Designing an antibody Fv against a large polyvalent protein-associated domain

This site poses a mixed chemical problem: tryptophans and prolines that invite nonpolar packing lie among lysines and acidic residues that need water or polar partners. The target is a large polyvalent protein-associated domain-containing protein from Bacillaceae, possibly just one domain of it. All structures and binding effects here are a prediction model's presumably sensible guesses, not measurements.

Target sequence: MKFDILKADEKFRYQLLSRMKQDCYYYLGNGGRNPENLWASNEEKQLKTMKELWKSFPPTDTPEWLTWEDIVSLESRMIGNSSQQTTLDLNS

Starting antibody: VH: QVQLVESGGGVVQPGRSLRLSCAASGFTFSYYYMHWVRQAPGKGLEWVAVIYPDGDQKSYIESVKGRFTISRDNSKNTLYLQMNSLRVEDTAVYYCALHRYSGGGSPFNWGQGTLVTVSS VL: DVVMTQSPLSLAVTLGQPASISCRSTQSLLSLNGYTSLNWFQQRPGQSPRRLIYKGSNRDSGVPDRFSGSESGTDFTLKISRVEAEDVGLYYCMQDLLVTYTFGQGTKVEIK

Structure prediction before any mutation:
């Protein structure tokens, strides 16, 4: 049966969220936007799962190294760039 | 600078309803948890409810569950508290509160409050 | 639920003298991030609350040095080293470890 990561213990969820954050930064940097470098192997699934994990912590116990603002920023950079192409050379 | 301005308080009879609003500015409203905290006259502070940044999850103190609904409209930077089936013990100043968890000294900001009086 | 118990509930202090307010929780306030989830608030008459101390002992921005927080286990203390006239008001401890925040009963500080 499917493993429910949201019902895993706090330590596991904390470590998974950290790994998924690191995957996002690698994807945006040296990983060349290859979704196979993401834990979820898909940009949308990655960010959806990160949001669910983040919300699984009490408001005062969310990891200090990842805010909701950070997740929204990652989403914009990972999906916004891949789904929107600007014709302005300034962005290339 | 953060500004939180509550409105919608007033005098109502028991069993009636009120809707409180909190207009937020000076920060990106959709990034943060928002809270309602109340203070009965001559009494201490009591946390009432929280809503998550995207509005997807909510939590309440037991005494208001089923009667109060916290909500937000991120497009209008506004927090709401719908208060149904009001009781005399709900009489309080209601504060809108922002808790920005950032790990490095999270700000905690309060509005000026709006008074709700429930009396017959 | 975490219960926060303050003492004393009322405190009259001579201007320029120290004041000390205690708060006790029914359980540990140590968060997963390793912080103590304990805050102190000041509420001057007719005003909204203002945070003084967060994470047990860190002063919030703009809070004078005369305010300090300390802890021992589940016992927490707010100290005012030299009480000034502007320090009159209500003081609350608050835990933010759990989704449902809880406050102590409050301590009224007056100048005698």
């Amino acid at each position: 049966m499917k493993f429910d990561i949201l019902k895993a213990d706090e330590k596991f969820r904390y470590q998974l969220l950290s790994r998924m954050k690191q995957d996002c930064y690698y994807y945006l940097g040296n990983g060349g936007r290859n979704p196979e470098n993401l834990w979820a192997s898909n940009e949308e699934k990655q960010l959806k799962t990160m949001k669910e994990l983040w919300k699984s912590f009490p408001p005062t116990d969310t990891p200090e190294w990842l805010t909701w603002e950070d997740i929204v920023s990652l989403e914009s950079r990972m999906i916004g760039n891949s789904s929107q192409q600007t014709t302005l050379d300034l962005n290339s | 600078q953060v500004q939180l301005v509550e409105s919608g308080g007033g005098v109502v009879q028991p069993g009636r309803s009120l809707r409180l609003s909190c207009a937020a500015s000076g920060f990106t409203f959709s990034y943060y948890y928002m809270h309602w905290v109340r203070q009965a006259p001559g009494k201490g502070l009591e946390w009432v409810a929280v809503i998550y940044p995207d509005g997807d999850q909510k939590s309440y103190i037991e005494s208001v569950k089923g009667r109060f609904t916290i909500s937000r409209d991120n497009s209008k930077n506004t927090l709401y508290l719908q208060m149904n089936s009001l009781r005399v013990e709900d009489t309080a100043v209601y504060y809108c509160a922002l808790h920005r968890y950032s790990g490095g000294g999270s700000p905690f900001n309060w509005g000026q409050g709006t008074l709700v009086t429930v009396s017959s | 639920d975490v219960v926060m118990t303050q003492s004393p509930l009322s405190l009259a202090v001579t201007l320029g003298q120290p004041a000390s307010i205690s708060c006790r929780s029914t359980q540990s306030l140590l968060s997963l991030n390793g912080y103590t989830s304990l805050n102190w608030f000041q509420q001057r008459p007719g005003q909204s609350p203002r945070r003084l101390i967060y994470k047990g002992s860190n002063r919030d921005s703009g809070v004078p040095d005369r305010f300090s927080g300390s802890e021992s286990g589940t016992d927490f203390t707010l100290k005012i080293s030299r009480v000034e006239a502007e320090d009159v008001g209500l003081y609350y401890c608050m835990q933010d470890l759990l989704v449902t925040y809880t406050f102590g009963q409050g301590t009224k500080v007056e100048i005698k």

Numbering is sequential along each chain, and antibody residues are marked heavy or light. Each round is compared with the reference, the best design so far.

1. What does heavy Tyr52→Arg + light Asn33→Ile do? Result: The pair is predicted to be deleterious and is dropped. In the reference, heavy Tyr52 lies against target Lys55 and light Asn33 hydrogen-bonds to target Tyr14. The variant cannot be placed reliably. Arginine may repel the lysine, and isoleucine's side chain cannot hydrogen-bond, so either swap could be responsible.

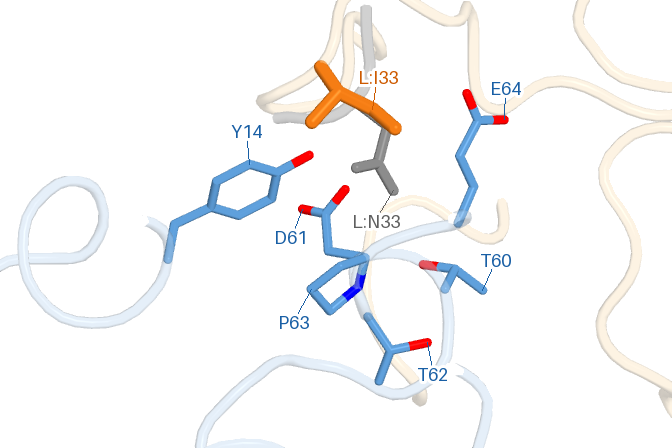
Light Asn33→Ile overlaid on the earlier pose, with the old side chain gray, the new one orange, and target Tyr14 and Thr60 through Glu64 blue. Only one of the repeated predictions is pictured each time, with dashes for its possible hydrogen bonds; a bond that most other predictions lack is treated as absent in the text.

2. How does light Asp96→Thr fare? Result: The modelled interaction gets stronger, and this becomes the reference. Both residues at this CDR-L3 position rest against target Thr60, but threonine adds a hydrogen bond through its backbone. Heavy Tyr52 also gains contact with target Pro59. Removing a negative charge near the target's acidic loop may let the antibody settle closer.

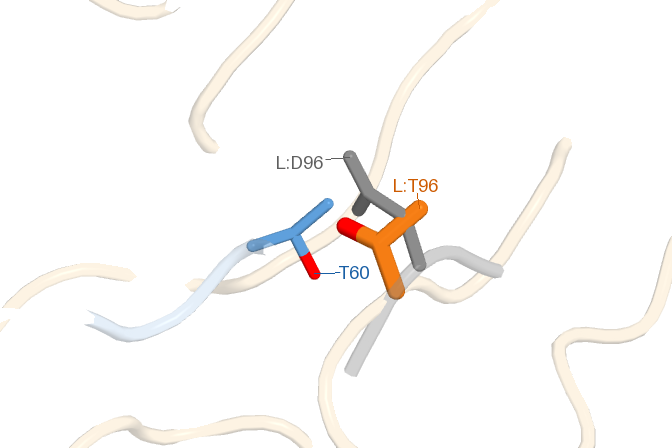
Light Asp96→Thr beside target Thr60.

3. What follows from light Ser31→Asn + light Leu32→Phe? Result: The predicted effect is positive, and both CDR-L1 swaps are kept. Light Asn31 retains the hydrogen bond to target Asp61 and adds packing against it. Light Phe32 covers target Glu10 and Tyr14, as leucine does, and also reaches Lys11. Its broad ring plausibly suits this helix face, though the swaps are not separated and contacts shift elsewhere too.

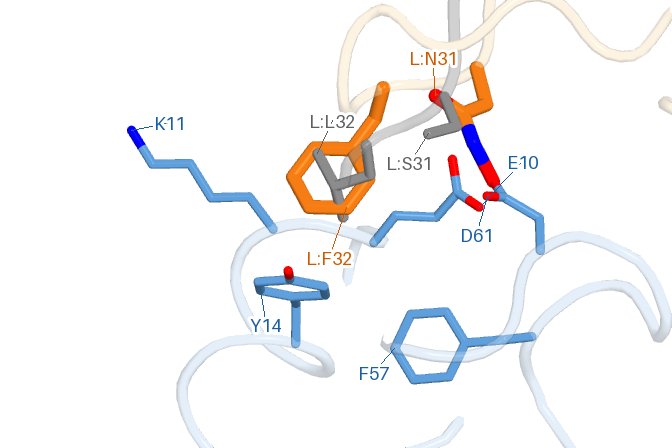
Light Ser31→Asn + light Leu32→Phe with target Glu10, Lys11, Tyr14, Phe57 and Asp61.

4. What about heavy Gln57→Ile + light Thr96→Asp? Result: The modelled interaction gets much weaker, so the reference stands. Heavy Gln57 only grazes target Lys55, while light Thr96 packs against and hydrogen-bonds to target Thr60. The variant has no dependable pose. Undoing round 2 probably contributes, but the isoleucine's share is unknown.

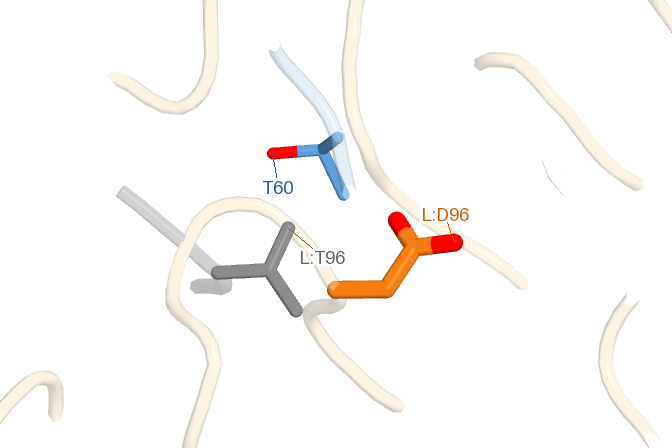
Light Thr96→Asp beside target Thr60.

5. How does heavy Tyr31→Ala + light Leu97→Phe compare? Result: The predicted effect is strongly negative, and neither swap stays. Beforehand, heavy Tyr31 in CDR-H1 leans on target Glu69, and light Leu97 brushes target Pro58. Afterwards, the placement is uncertain. Alanine may remove useful surface, or phenylalanine may crowd the target loop.

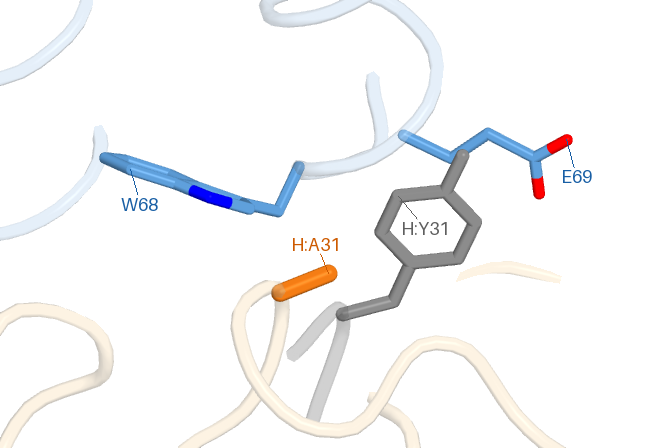
Heavy Tyr31→Ala overlaid on the earlier pose, with target Trp68 and Glu69.

6. What comes of heavy Tyr33→Phe + light Gly56→Arg? Result: The pair is predicted to be beneficial and joins the reference. Heavy Phe33 keeps the ring's contacts with target Trp54 and Pro59 and adds Thr62. Heavy Val50 now meets target Pro59, while heavy Tyr52 and Gln57 hydrogen-bond to the target backbone at Phe57 and Lys55, respectively. Losing the hydroxyl may suit this nonpolar patch. Light position 56 makes no lasting contact either way, but its new charge could matter at a distance.

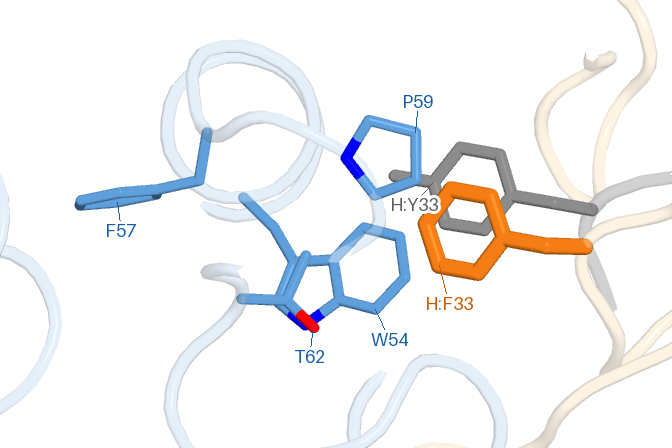
Heavy Tyr33→Phe with target Trp54, Phe57, Pro59 and Thr62.

7. What does heavy Tyr52→Asn + heavy Arg100→Asn do? Result: The modelled interaction weakens, and the pair is set aside. Heavy Tyr52 in CDR-H2 spans target Lys55 and Pro59 and bonds to the Phe57 backbone, whereas asparagine scarcely reaches Lys55. That loss is the likelier cause, since heavy position 100 has no stable target contact in either design.

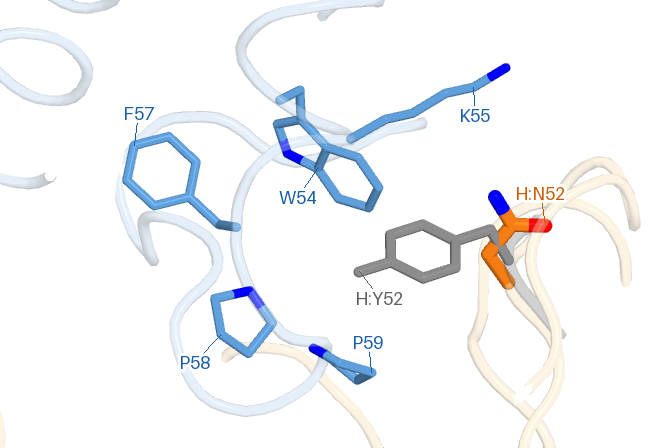
Heavy Tyr52→Asn with target Trp54, Lys55, Phe57, Pro58 and Pro59.

8. How does heavy Ser30→Pro + light Phe32→Ser fare? Result: The predicted effect is negative, leaving the reference unchanged. Light Ser32 gives up the ring's packing on target Glu10 and Lys11, although light Asn33 gains a hydrogen bond to target Tyr14. Heavy position 30 skims target Trp68 either way. The missing ring probably matters, but proline could also strain CDR-H1.

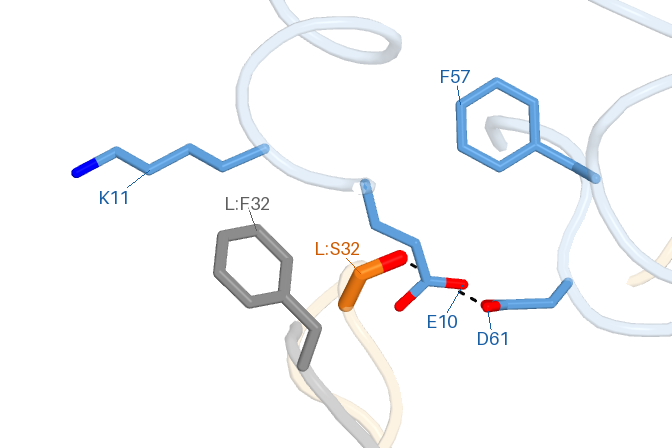
Light Phe32→Ser with target Glu10, Lys11, Phe57 and Asp61.

9. What about heavy Val50→Pro + heavy Asp56→Leu? Result: These CDR-H2 swaps together are predicted to be deleterious and are discarded. Proline loses valine's contact with target Pro59, and leucine cannot replace aspartate's salt bridge to target Lys55. Either loss could explain the outcome.

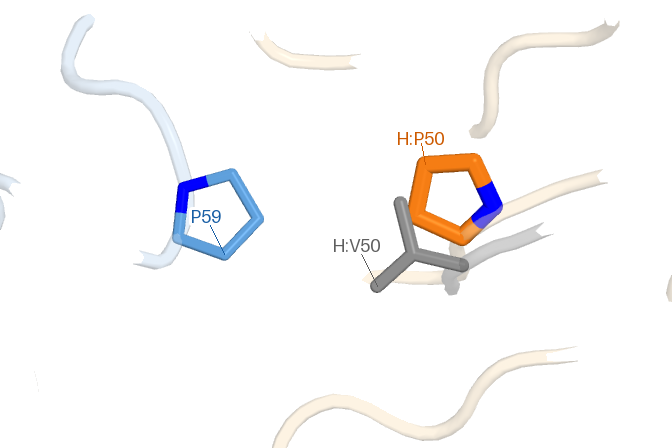
Heavy Val50→Pro near target Pro59.

10. What follows from heavy Tyr31→Phe? Result: The swap is predicted to be neutral, and tyrosine stays. Both rings lie against target Glu69, suggesting that the hydroxyl adds little here.

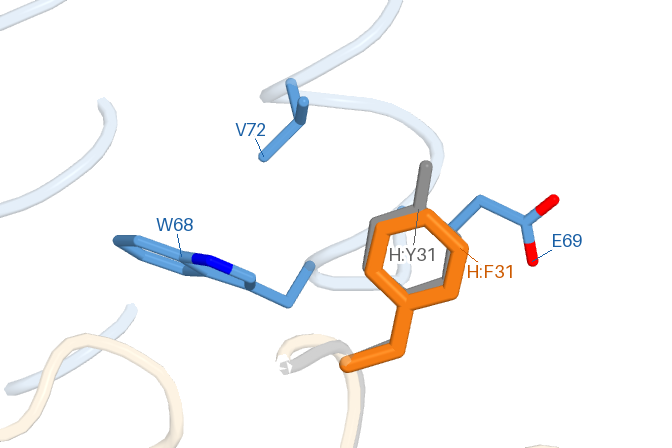
Heavy Tyr31→Phe with target Trp68, Glu69 and Val72.

11. How does heavy Tyr101→Phe + light Asn33→Glu compare? Result: The modelled interaction is about as strong as before, so the reference holds. Heavy position 101 in CDR-H3 loses its contact with target Thr67. Light Glu33 keeps asparagine's packing on target Tyr14 and adds a hydrogen bond to it. The changes may cancel, or both may be minor.

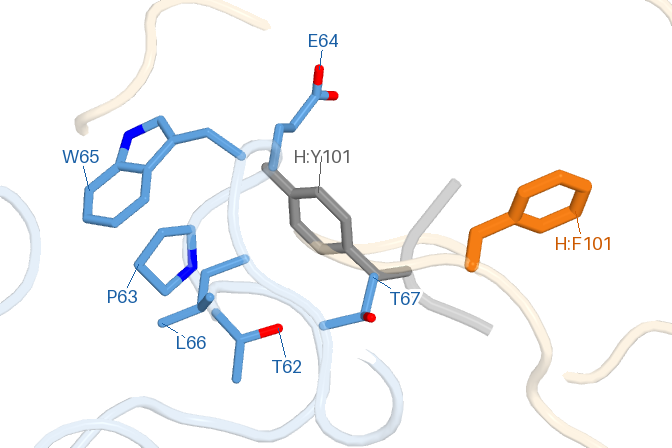
Heavy Tyr101→Phe with target Thr62 through Thr67.

12. What comes of heavy Pro53→Tyr + light Ser37→His? Result: The pair is predicted to be strongly deleterious and is dropped. Heavy Pro53 nestles against target Trp54 and Trp68, and light Ser37 just reaches target Asp61. No trustworthy arrangement emerges for the variant. Both swaps add bulk where room may be scarce, and losing proline could reshape CDR-H2.

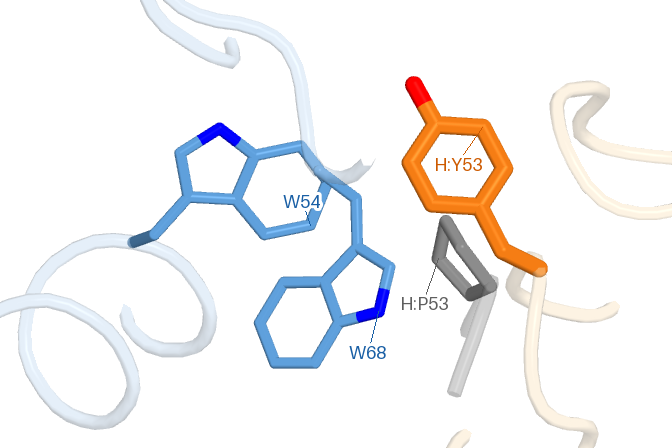
Heavy Pro53→Tyr with target Trp54 and Trp68.

13. What does heavy Tyr31→Asp + heavy Gly105→Thr do? Result: The predicted effect is negative, and neither is kept. Heavy Asp31 still touches target Glu69, but now sets one negative charge beside another, which suggests repulsion. Heavy Thr105 also loses glycine's faint contact with target Thr60.

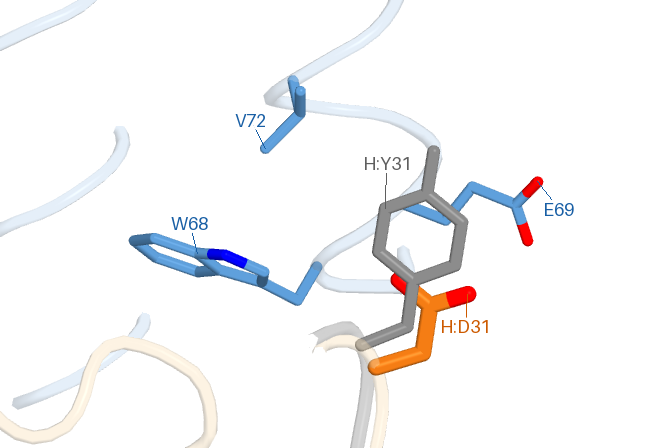
Heavy Tyr31→Asp with target Trp68, Glu69 and Val72.

14. What about heavy Val50→Leu + heavy Gln57→Val? Result: The modelled interaction strengthens, making this the reference. Heavy Leu50 stays on target Pro59 and may fill that space better. Heavy Val57 keeps the packing on target Lys55 but gives up glutamine's hydrogen bond to its backbone. Light Asn31 gains a hydrogen bond to the target Thr60 backbone, and light Asn33 one to target Tyr14, while some packing elsewhere is lost. The gain may reflect a resettling of the whole interface.

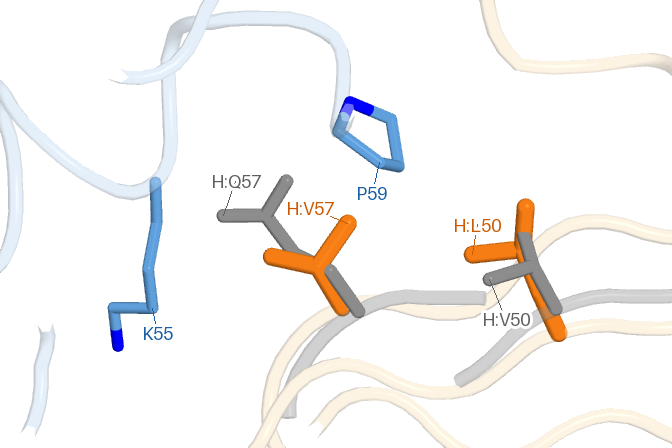
Heavy Val50→Leu + heavy Gln57→Val with target Lys55 and Pro59.

15. How does light Asn33→Gln fare? Result: The predicted effect is negligible, and asparagine stays. Both amides pack against and hydrogen-bond to target Tyr14, so the extra length appears to be tolerated.

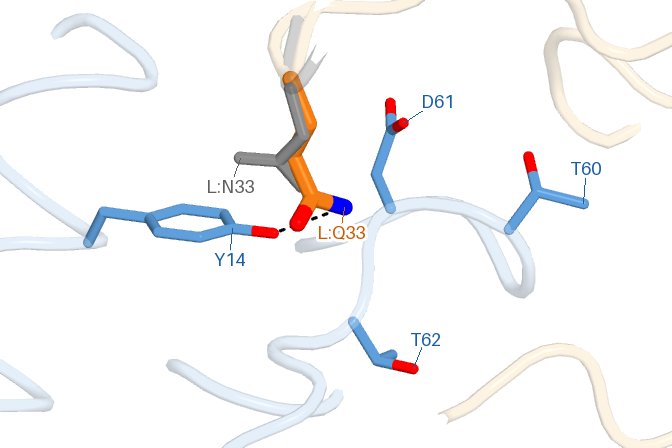
Light Asn33→Gln with target Tyr14, Thr60, Asp61 and Thr62.

16. What follows from heavy Tyr52→His + heavy Tyr101→Asp? Result: The modelled interaction gets far weaker, and the pair is rejected. Heavy His52 still meets target Lys55 and Pro59 but loses the bond to the Phe57 backbone. Heavy Asp101 trades tyrosine's packing on target Pro59 and Thr60 for packing on Trp54 and Thr67 and hydrogen bonds with Thr62 and Trp68. Light Asn31 and Leu97 lose their bonds to target Thr60. The new contacts apparently fail to compensate, perhaps because a charge beside tryptophans is poorly solvated.

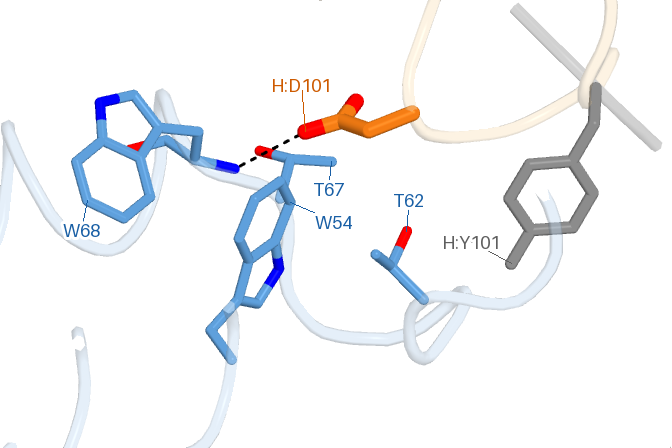
Heavy Tyr101→Asp, with the old binder overlaid on the new pose, near target Trp54, Thr62, Thr67 and Trp68.

The best design comes from round 14 and is predicted to bind far better than the start. It carries heavy Tyr33→Phe + Val50→Leu + Gln57→Val and light Ser31→Asn + Leu32→Phe + Gly56→Arg + Asp96→Thr.

Final antibody: VH: QVQLVESGGGVVQPGRSLRLSCAASGFTFSYYFMHWVRQAPGKGLEWVALIYPDGDVKSYIESVKGRFTISRDNSKNTLYLQMNSLRVEDTAVYYCALHRYSGGGSPFNWGQGTLVTVSS VL: DVVMTQSPLSLAVTLGQPASISCRSTQSLLNFNGYTSLNWFQQRPGQSPRRLIYKRSNRDSGVPDRFSGSESGTDFTLKISRVEAEDVGLYYCMQTLLVTYTFGQGTKVEIK

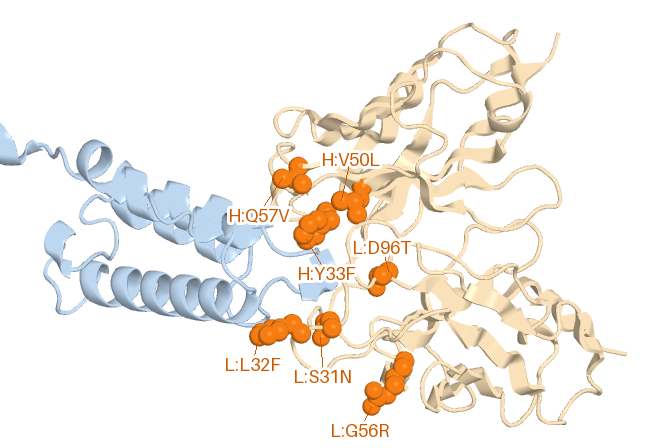
The final complex, with the target pale blue, the antibody pale orange, and side chains that differ from the start as orange spheres.

For this target, the predictions favor nonpolar packing around its Pro59 from heavy Phe33, Leu50, Tyr52 and Tyr101, with heavy Tyr52 also bonding to the target backbone. They favor compact heavy Pro53 against the tryptophans, an aromatic ring at heavy 31, and acidic heavy Asp54 and Asp56 beside target Lys55. On the light chain, they favor a ring at 32, hydrogen-bonding side chains at 31 and 33, and uncharged threonine at 96, the only gain traced to a single swap.

The warnings are less certain, because they come mostly from paired swaps. The predictions argue against aspartate at light 96, heavy 31 or heavy 101, against replacing heavy Tyr52 or Asp56, against shrinking the rings at heavy 31 or light 32, and against added bulk at heavy 53.